Mutating a nanobody against TsgA13

The target was the putative ABC transporter glucose-binding protein TsgA13 from Haloferax volcanii.

Target sequence: TGGDTGDTDDTEASETTASEGTTSGTTTGDVETTDGGGPSEGETVNAAWVYISEIGDLGWSWAHDQARQAVDEQYDWLETEYTEAVAPSDSERVFEQYAQGDVDVIFGTTFGYQDPMYAVAEDYPDTVFEHATGYRTRENMGRYMGRIYEPRYLAGQATGMVTENNTIGYVAAFPIPEVVRSINAMALGARSVNPEATFKVRWVNAWFDPPTAREAANALIDEGCDVIAQEQDSPAAVRAASDAGVWTSGYNAPMGQFGGENYLISPIWDWTEFYGPTLESLHEGSWEADAFWGGMETGVPMLDEWGPNVSQEVKDQVAATEEQILNDELDVWAGSAFEGESDEFLFQEMSSFVEGVEGEVPS

Starting nanobody, numbered sequentially rather than by an antibody scheme: EVQLVESGGGLVQPGGSLRLSCAASGFTFSSYGMYWVRQAPGKGLEWVSEISSGGSLTKYPDSVKGRFTISRDNAKNTLYLQMNSLRPEDTAVYYCARGSRYYSWGSGTFDYRGQGTLVTVSS

Predicted starting complex, target first:
């Protein structure tokens, strides 16, 4: 996930996030009814987003801001604002500035905001805080993330079906559970349809570093990978694969324009499916701090559109498997070393590769 | 192949209700925003409703707001339109339509539609 650095091993009480009396400035007003869906008249919710990077990068921050724009248009009772390119070391100040003003809810969109937000939330109990990718909560501070490994598994099936060399490259960010989880899911997907498929991983050690990501993609291609997947906050690896005539799967945002004739499909985010319900609950006065961990059934993690040269056979296979995921009939981890592991383990503690991924996760 | 198959149309008296369904196949339904559009006799296509890929956001023109409700069931690949308080001017062929992948919410663009289902509201 883009913009997320330094994932932690610590898991605290996120699953016990029942909110006590948390209020925004609008919690007792007119609440939206369930009988026809109109917004409540005369009531305003003020919401702010804090982003680690620029919103124009087609990466993690872009995906969150697309959702901010969508909810801003959807709800006439909602006012939105944002601050982009906020380093974690500056974030406490930004959160405090919003909390001192008229902002009812603050969304912090990267892991590095956890401790700053956690501290500010204690000082401003009447303000609501929501933290993407984190593991800490307060009565007025929830957390949220999506099970991107579900569409990763599906994209993995596509890679397994199209590879001729049985060697798939993965341009990865950091060797943290979030990224290891994605690599493993993609490998399990590929091997579910092609037991001969193997993955080679190169670590960029950054979420955003287009030159290094391009170099890693090219190195993987030189090693014989005929499919390139990536977990970066830019399309650089996808473009490198396209330039080399190699199948490619992106991340975060639709990347068909960068993958061209060799584009497969990408795991992407639709954060409107989290922000919409969350903002409605604030407007209605029913919001409670929670640990959102949504899969494809929520629409938050999803797949984008297939590339122009992907066969119907690939599309049919992936669609059949997606149906199983949506119907809760497929455990992505079944048959692997991680079968039966808790959501907490999957979120925080996965640190080794499944069969078919070359090498070991760097310590 | 992308297929969108509408059903549930029919003849109804003013003030009545109908529920339209659209069965989707040939694509990853949960990855697309969806629309209902309609075409009255002798007129062009008119946007009736929009729903986000996961179903959390919906949008309606003033002409149907409060009377029509769009919904979806991603596990069953089905889109719905509940139409209440129907009026003679709602008479039209109703089409299920798939939003374009590179759309922004509210862009109004779609790339496929079904064959449609006829709704006639007659006194």
């Amino acid at each position: 996930t883009g913009g997320d650095t330094g994932d932690t091993d610590d898991t605290e009480a996120s699953e016990t996030t029942a909110s006590e009396g948390t209020t925004s400035g609008t919690t007792t007003g007119d609440v939206e009814t369930t009988d026809g869906g109109g917004p409540s008249e005369g009531e305003t919710v003020n919401a702010a987003w804090v982003y680690i990077s620029e919103i124009g990068d087609l990466g993690w921050s872009w995906a969150h801001d697309q959702a901010r724009q969508a909810v801003d248009e959807q709800y006439d009772w909602l006012e939105t604002e944002y601050t982009e390119a906020v380093a974690p070391s500056d974030s406490e100040r930004v959160f405090e500035q919003y909390a001192q003003g008229d902002v009812d809810v603050i969304f912090g969109t990267t892991f590095g905001y956890q401790d700053p937000m956690y501290a500010v939330a204690e000082d401003y109990p009447d303000t609501v805080f929501e933290h993407a990718t984190g593991y800490r909560t307060r009565e007025n501070m929830g957390r949220y993330m999506g099970r991107i490994y579900e569409p990763r598994y599906l994209a993995g099936q596509a890679t397994g079906m199209v590879t001729e060399n049985n060697t798939i490259g993965y341009v990865a960010a950091f060797p943290i559970p979030e990224v290891v989880r994605s690599i493993n899911a993609m490998a399990l997907g590929a091997r579910s349809v092609n037991p001969e498929a193997t993955f080679k991983v190169r670590w960029v050690n950054a979420w955003f570093d287009p030159p290094t990501a391009r170099e890693a993609a090219n190195a993987l291609i030189d090693e014989g990978c005929d499919v390139i997947a990536q977990e970066q906050d830019s399309p650089a690896a996808v473009r490198a694969a396209s330039d080399a005539g190699v199948w490619t799967s992106g991340y975060n945002a639709p990347m068909g324009q960068f993958g061209g004739e060799n584009y497969l499909i990408s795991p992407i985010w639709d954060w409107t499916e989290f922000y919409g319900p969350t903002l409605e609950s604030l407007h209605e006065g029913s919001w409670e701090a929670d640990a959102f961990w949504g899969g494809m059934e929520t629409g938050v993690p999803m797949l984008d559109e297939w590339g122009p040269n992907v066969s119907q056979e690939v599309k049919d296979q992936v669609a059949a498997t997606e149906e199983q995921i949506l119907n809760d009939e497929l455990d992505v981890w079944a048959g692997s070393a991680f079968e039966g592991e808790s959501d907490e383990f999957l979120f925080q503690e996965m640190s080794s590769f499944v069969e078919g991924v070359e090498g070991e996760v760097p310590s | 192949e992308v297929q969108l198959v509408e059903s549930g149309g029919g003849l109804v008296q003013p003030g009545g209700s109908l529920r339209l369904s659209c069965a989707a196949s040939g694509f990853t339904f949960s990855s697309y925003g969806m629309y209902w559009v309609r075409q009255a006799p002798g007129k062009g296509l008119e946007w009736v409703s929009e729903i986000s890929s996961g179903g959390s956001l919906t949008k309606y023109p003033d002409s149907v707001k409060g009377r029509f409700t769009i919904s979806r069931d991603n596990a069953k690949n089905t889109l719905y339109l509940q139409m209440n308080s129907l009026r003679p001017e709602d008479t039209a062929v109703y089409y299920c339509a798939r939003g374009s992948r590179y759309y922004s919410w509210g862009s109004g663009t779609f790339d496929y539609r079904g064959q449609g289902t006829l709704v006639t509201v007659s006194s």

All structures, and all verdicts on whether binding rose, fell or held, were computed rather than measured.

Step 1 checked Y102→W in the binder's CDR3 in silico, and it looked like a wash. Neither version could be placed reliably on the target, so there were no contacts to compare. The starting sequence remained the incumbent, meaning the best design so far.

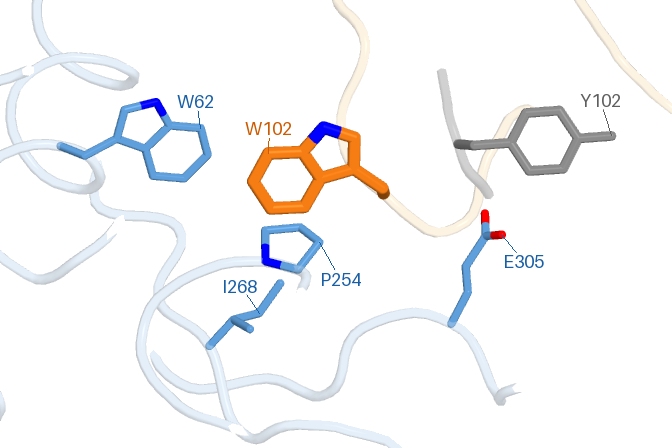
Y102→W near target W62, P254, I268 and E305, with the old binder overlaid on the new pose, the old side chain gray, the new one orange and target residues blue. In every panel, a dashed line is a polar contact in that particular model; the text counts only contacts that most of the models share.

Step 2 examined S31→V/Y102→N, in CDR1 and CDR3, and the predicted result was parity with the incumbent. A greasier residue at 31 and a small amide at 102 still gave no credible docking, so neither was kept.

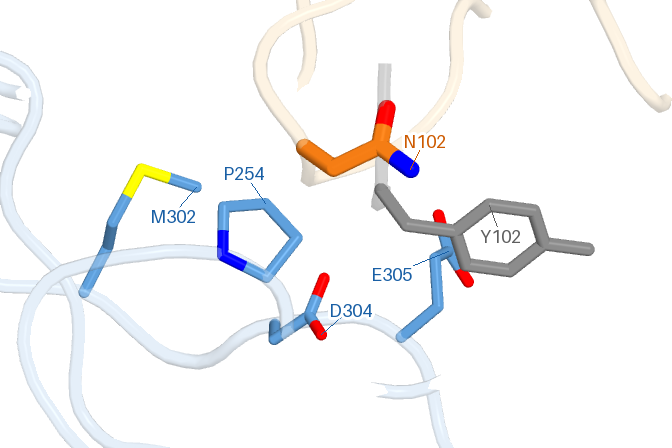
Y102→N, overlaid on the new pose, near target P254, M302, D304 and E305.

For the binder carrying G33→Y in CDR1, step 3, predicted association was favored over the incumbent. Its placement was still uncertain, so no contact explained the gain. It became the incumbent.

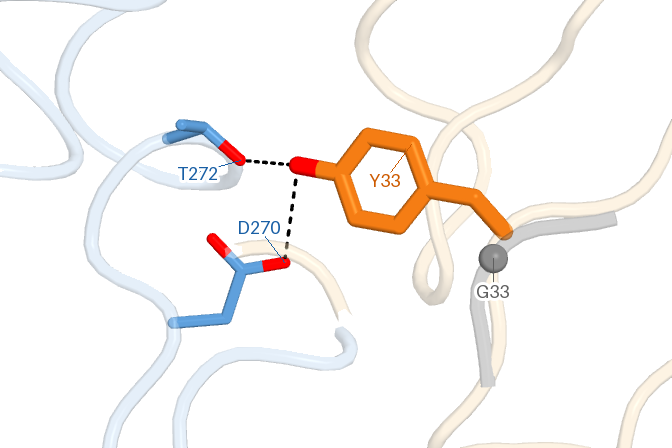
G33→Y with target D270 and T272.

As a result of S30→R/S31→N/Y33→G/R101→T/S104→K in step 4, predicted affinity was gained. The binder now had a defined pose. In CDR1, R30 lay against target E322, formed a salt bridge with it and hydrogen-bonded to the backbone of target L303. Arginine suits such a spot because it is long, positive and rich in hydrogen-bond donors. Binder N31 only grazed target M302 through E305, while the restored G33 and CDR3's T101 and K104 made no lasting contact. R30 was the most visible contributor, but no mutation was isolated. All five were carried forward.

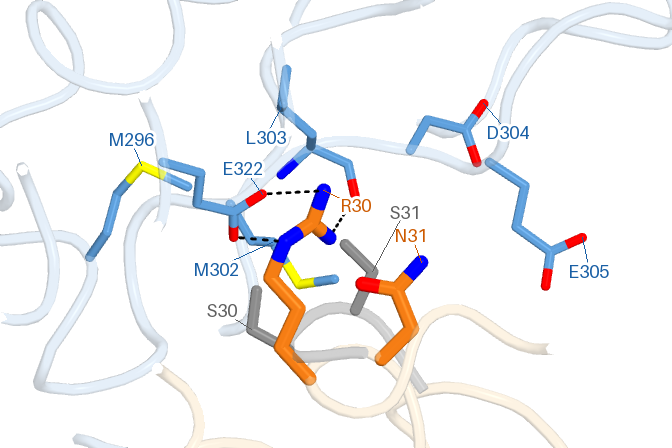
S30→R/S31→N with target M296, M302 through E305, and E322.

Modelled binding strength for N31→S/G33→H/S53→T, step 5, seemed level with the incumbent. In CDR2, T53 retained a hydroxyl and serine's hydrogen bonds to target E273, and added one to target D270. Binder S31 brushed target M302, and H33 found no steady partner. The pose shifted, trading contacts at binder S56 and L57, which may have offset the new bond. The incumbent stayed.

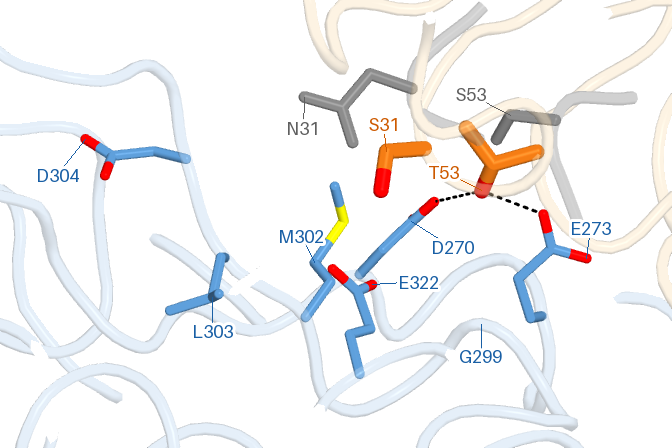
S53→T/N31→S with target residues including D270, E273 and M302.

Applied to the incumbent in step 6, P61→A/K104→Q was predicted to disfavor binding. The variant lost its defined pose and was dropped. Neither framework P61 nor CDR3 K104 had been steadily touching the target, so contacts did not explain this. Losing a positive charge near an acidic protein was one possible cause, and losing proline's rigidity another.

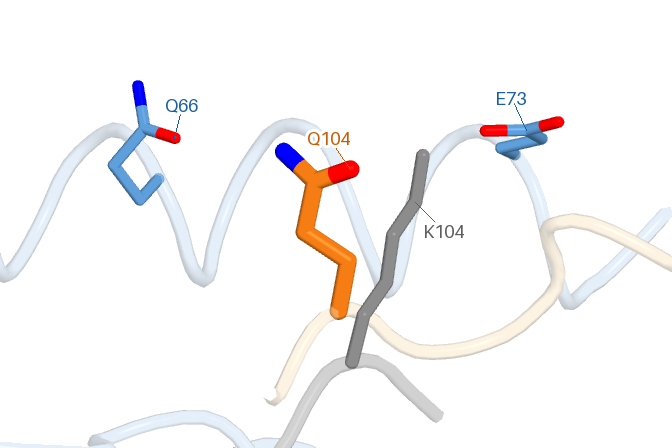
K104→Q with target Q66 and E73.

Step 7 checked N31→W/K59→T in silico, and it looked like a large downgrade. Binder N31 had skimmed the target's M302 stretch, and K59 in CDR2 had just reached target Q74, but now no reliable pose remained. The indole may have been too bulky, or the lysine's charge may have mattered. The pair was discarded with the causes unseparated.

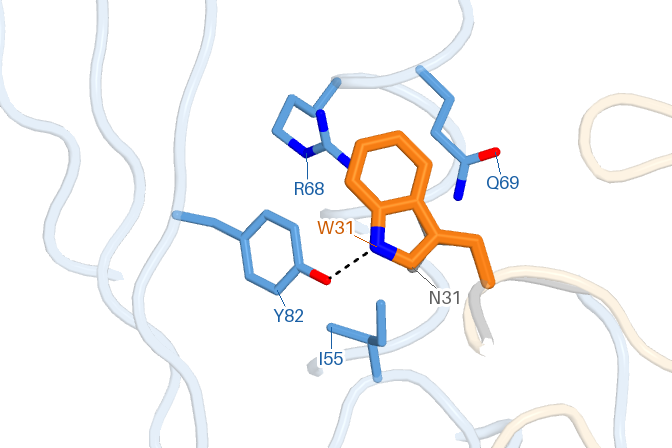
N31→W, overlaid on the new pose, near target I55, R68, Q69 and Y82.

Step 8 examined N31→S/G33→W/S53→T, and the computed result was a large loss relative to the incumbent. The pose, with its bonds from binder S53 to target E273, became undefined, and the variant was rejected. It differed from step 5 only in having tryptophan rather than histidine at 33, which pinned the damage on that choice. Perhaps this docking arrangement had no room for an indole. Tyrosine had helped there in the starting sequence, so aromatic rings were not harmful in general.

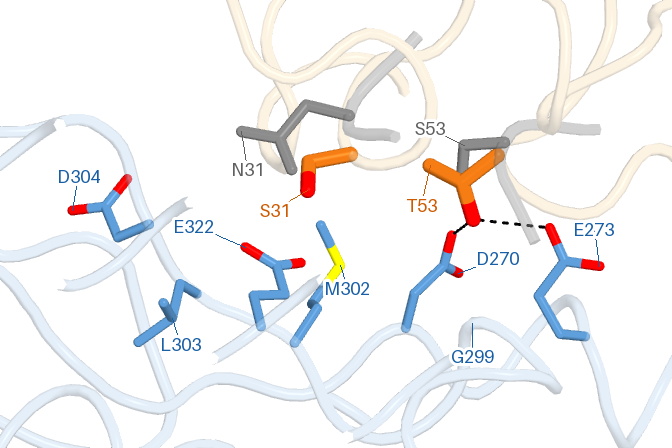
S53→T/N31→S with target residues including D270, E273, L303 and D304.

For the binder carrying T28→I/Y102→W, step 9, predicted association was slightly favored. In CDR1, I28 rested against target E305, where threonine had made no steady contact. Binder Y102 had leaned on target P254 and E305 and hydrogen-bonded to D304. In a shifted pose, W102 instead lay against target I268, W269, D270 and M302, a largely hydrophobic patch that plausibly suited the bigger ring. CDR2 lost some hydrogen bonds to target E273, while its T58 backbone gained one to target Q74.

Both mutations were carried forward. The same tryptophan had achieved nothing in step 1, suggesting that any benefit depended on the rest of the binder.

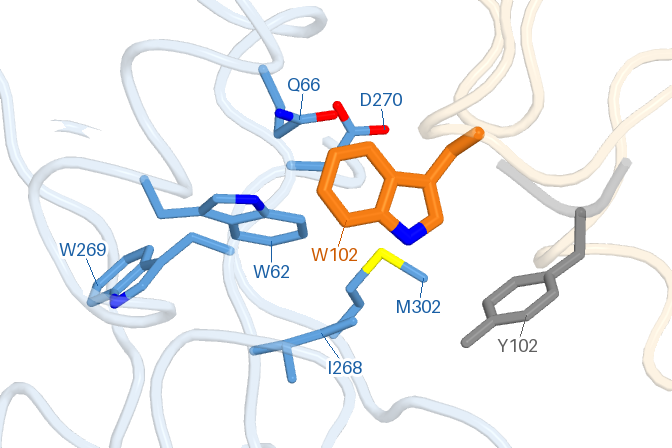
Y102→W, overlaid on the new pose, with target residues including I268, W269, D270 and M302.

As a result of Y32→K in CDR1, step 10, some predicted affinity was probably lost. Tyrosine's hydrogen bond to target E305 became a salt bridge, and binder R30 gained contacts with target M296 and L326, so the contacts alone did not account for a loss. An exposed salt bridge often barely repays the cost of desolvating and ordering a lysine, which may have applied here. Y32 stayed.

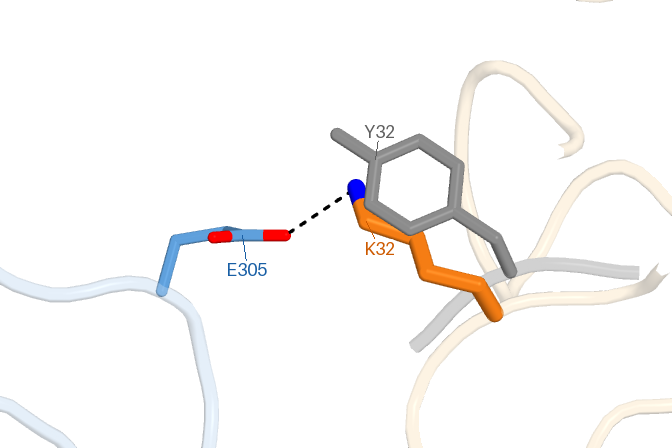
Y32→K with target E305.

Modelled binding strength for the framework mutation K65→E, step 11, seemed level with the incumbent. Lysine had had no regular partner, whereas glutamate touched target T22 but sat near the like charge of target D35. CDR2 regained hydrogen bonds to target E273 while giving up other contacts. These effects may have cancelled, and the mutation was not kept.

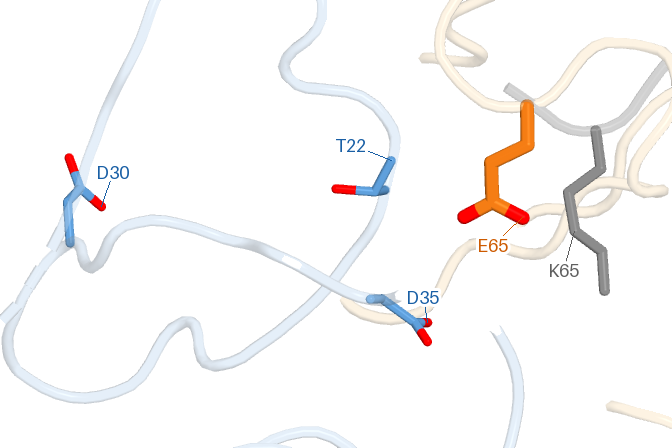
K65→E with target T22, D30 and D35.

Applied to the incumbent in step 12, I28→T/N31→S was predicted to be binding-neutral. The pose shifted, binder residue 28 lost its contact with target E305, and S31 only brushed target M302 and L303, where N31 had packed against M302. This hinted that I28 contributed little and that W102 mattered more in step 9, although that gain was too slight to apportion firmly. The incumbent was retained.

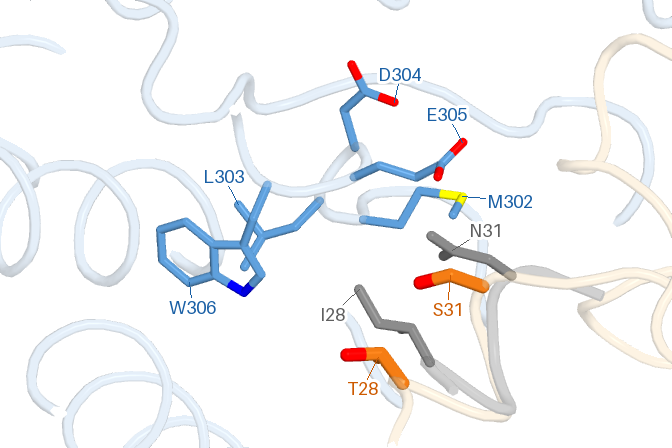
N31→S/I28→T with target M302 through W306.

Step 13 checked N31→S/K65→E in silico, and it looked like a wash. Binder S31 exchanged packing against target M302 for a hydrogen bond to the L303 backbone, and E65 met target T22 and the T23 backbone. Binder I28 and R30 gained packing, while W105 stopped packing against target Q74. The new contacts brought no net advantage, and neither mutation was adopted.

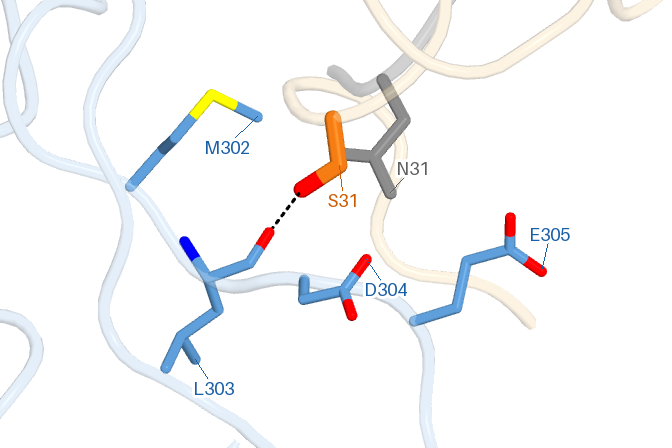
N31→S with target M302, L303, D304 and E305.

Step 14 examined P61→A/S100→K, in the framework and CDR3, and the predicted result was parity. Neither position engaged the target before or after, and despite added contacts at binder R30, S56 and T58, the incumbent stayed. Tolerance of A61 cast suspicion on K104→Q in step 6, though the background differed and K100 could have compensated.

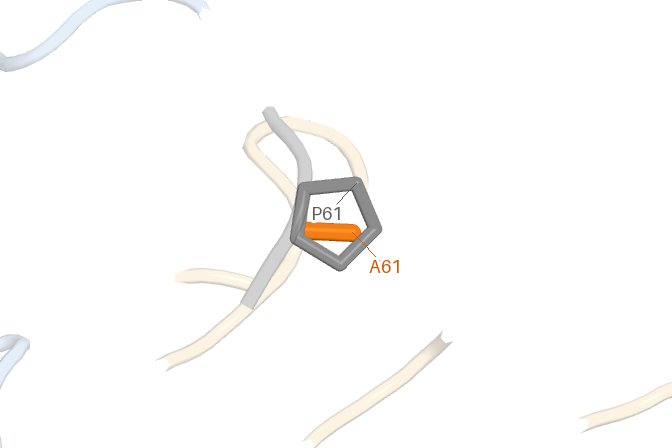
P61→A, with no target residue near enough to draw.

The best design overall came from step 9 and carried T28→I/S30→R/S31→N/R101→T/Y102→W/S104→K. It was predicted to bind far better than the start, although its modelled interface was still weak.

Final sequence: EVQLVESGGGLVQPGGSLRLSCAASGFIFRNYGMYWVRQAPGKGLEWVSEISSGGSLTKYPDSVKGRFTISRDNAKNTLYLQMNSLRPEDTAVYYCARGSTWYKWGSGTFDYRGQGTLVTVSS

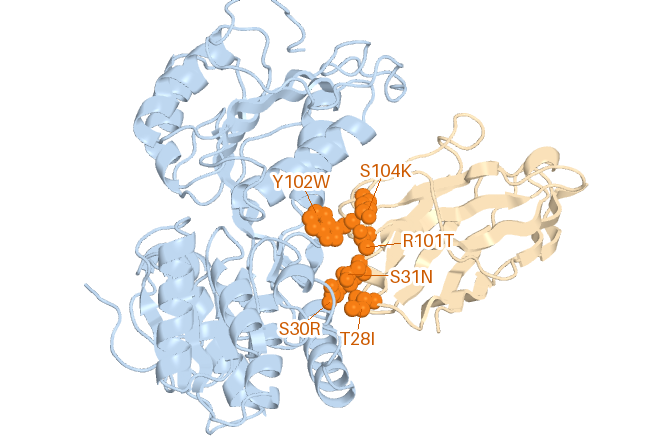
The final complex, with the target pale blue, the binder pale orange and side chains that differ from the start as orange spheres.

The predictions favored a binder that offered hydrogen-bond donors to the target's acidic residues and aromatic rings to the surfaces nearby. In CDR1, that meant a long cation at 30 for target E322, tyrosine (probably better than lysine) at 32 for target E305, and a small polar residue at 31 beside target M302. Isoleucine at 28 looked optional. In CDR2, the small residues S52, G54 and S56 hydrogen-bonded to target E273, while L57 covered target G276 and the T58 backbone reached target Q74. In CDR3, W102 occupied the target's I268, W269 and M302 patch, and W105 met target A70 and Q74. Framework A75 added a nonpolar contact with target L326.

The clearest thing to avoid in these models was tryptophan at binder position 33. N31→W/K59→T and P61→A/K104→Q were disfavored as pairs, so keeping 31 small and retaining both lysines was the cautious choice. An extra hydrogen bond or salt bridge was not in itself enough to improve predicted binding.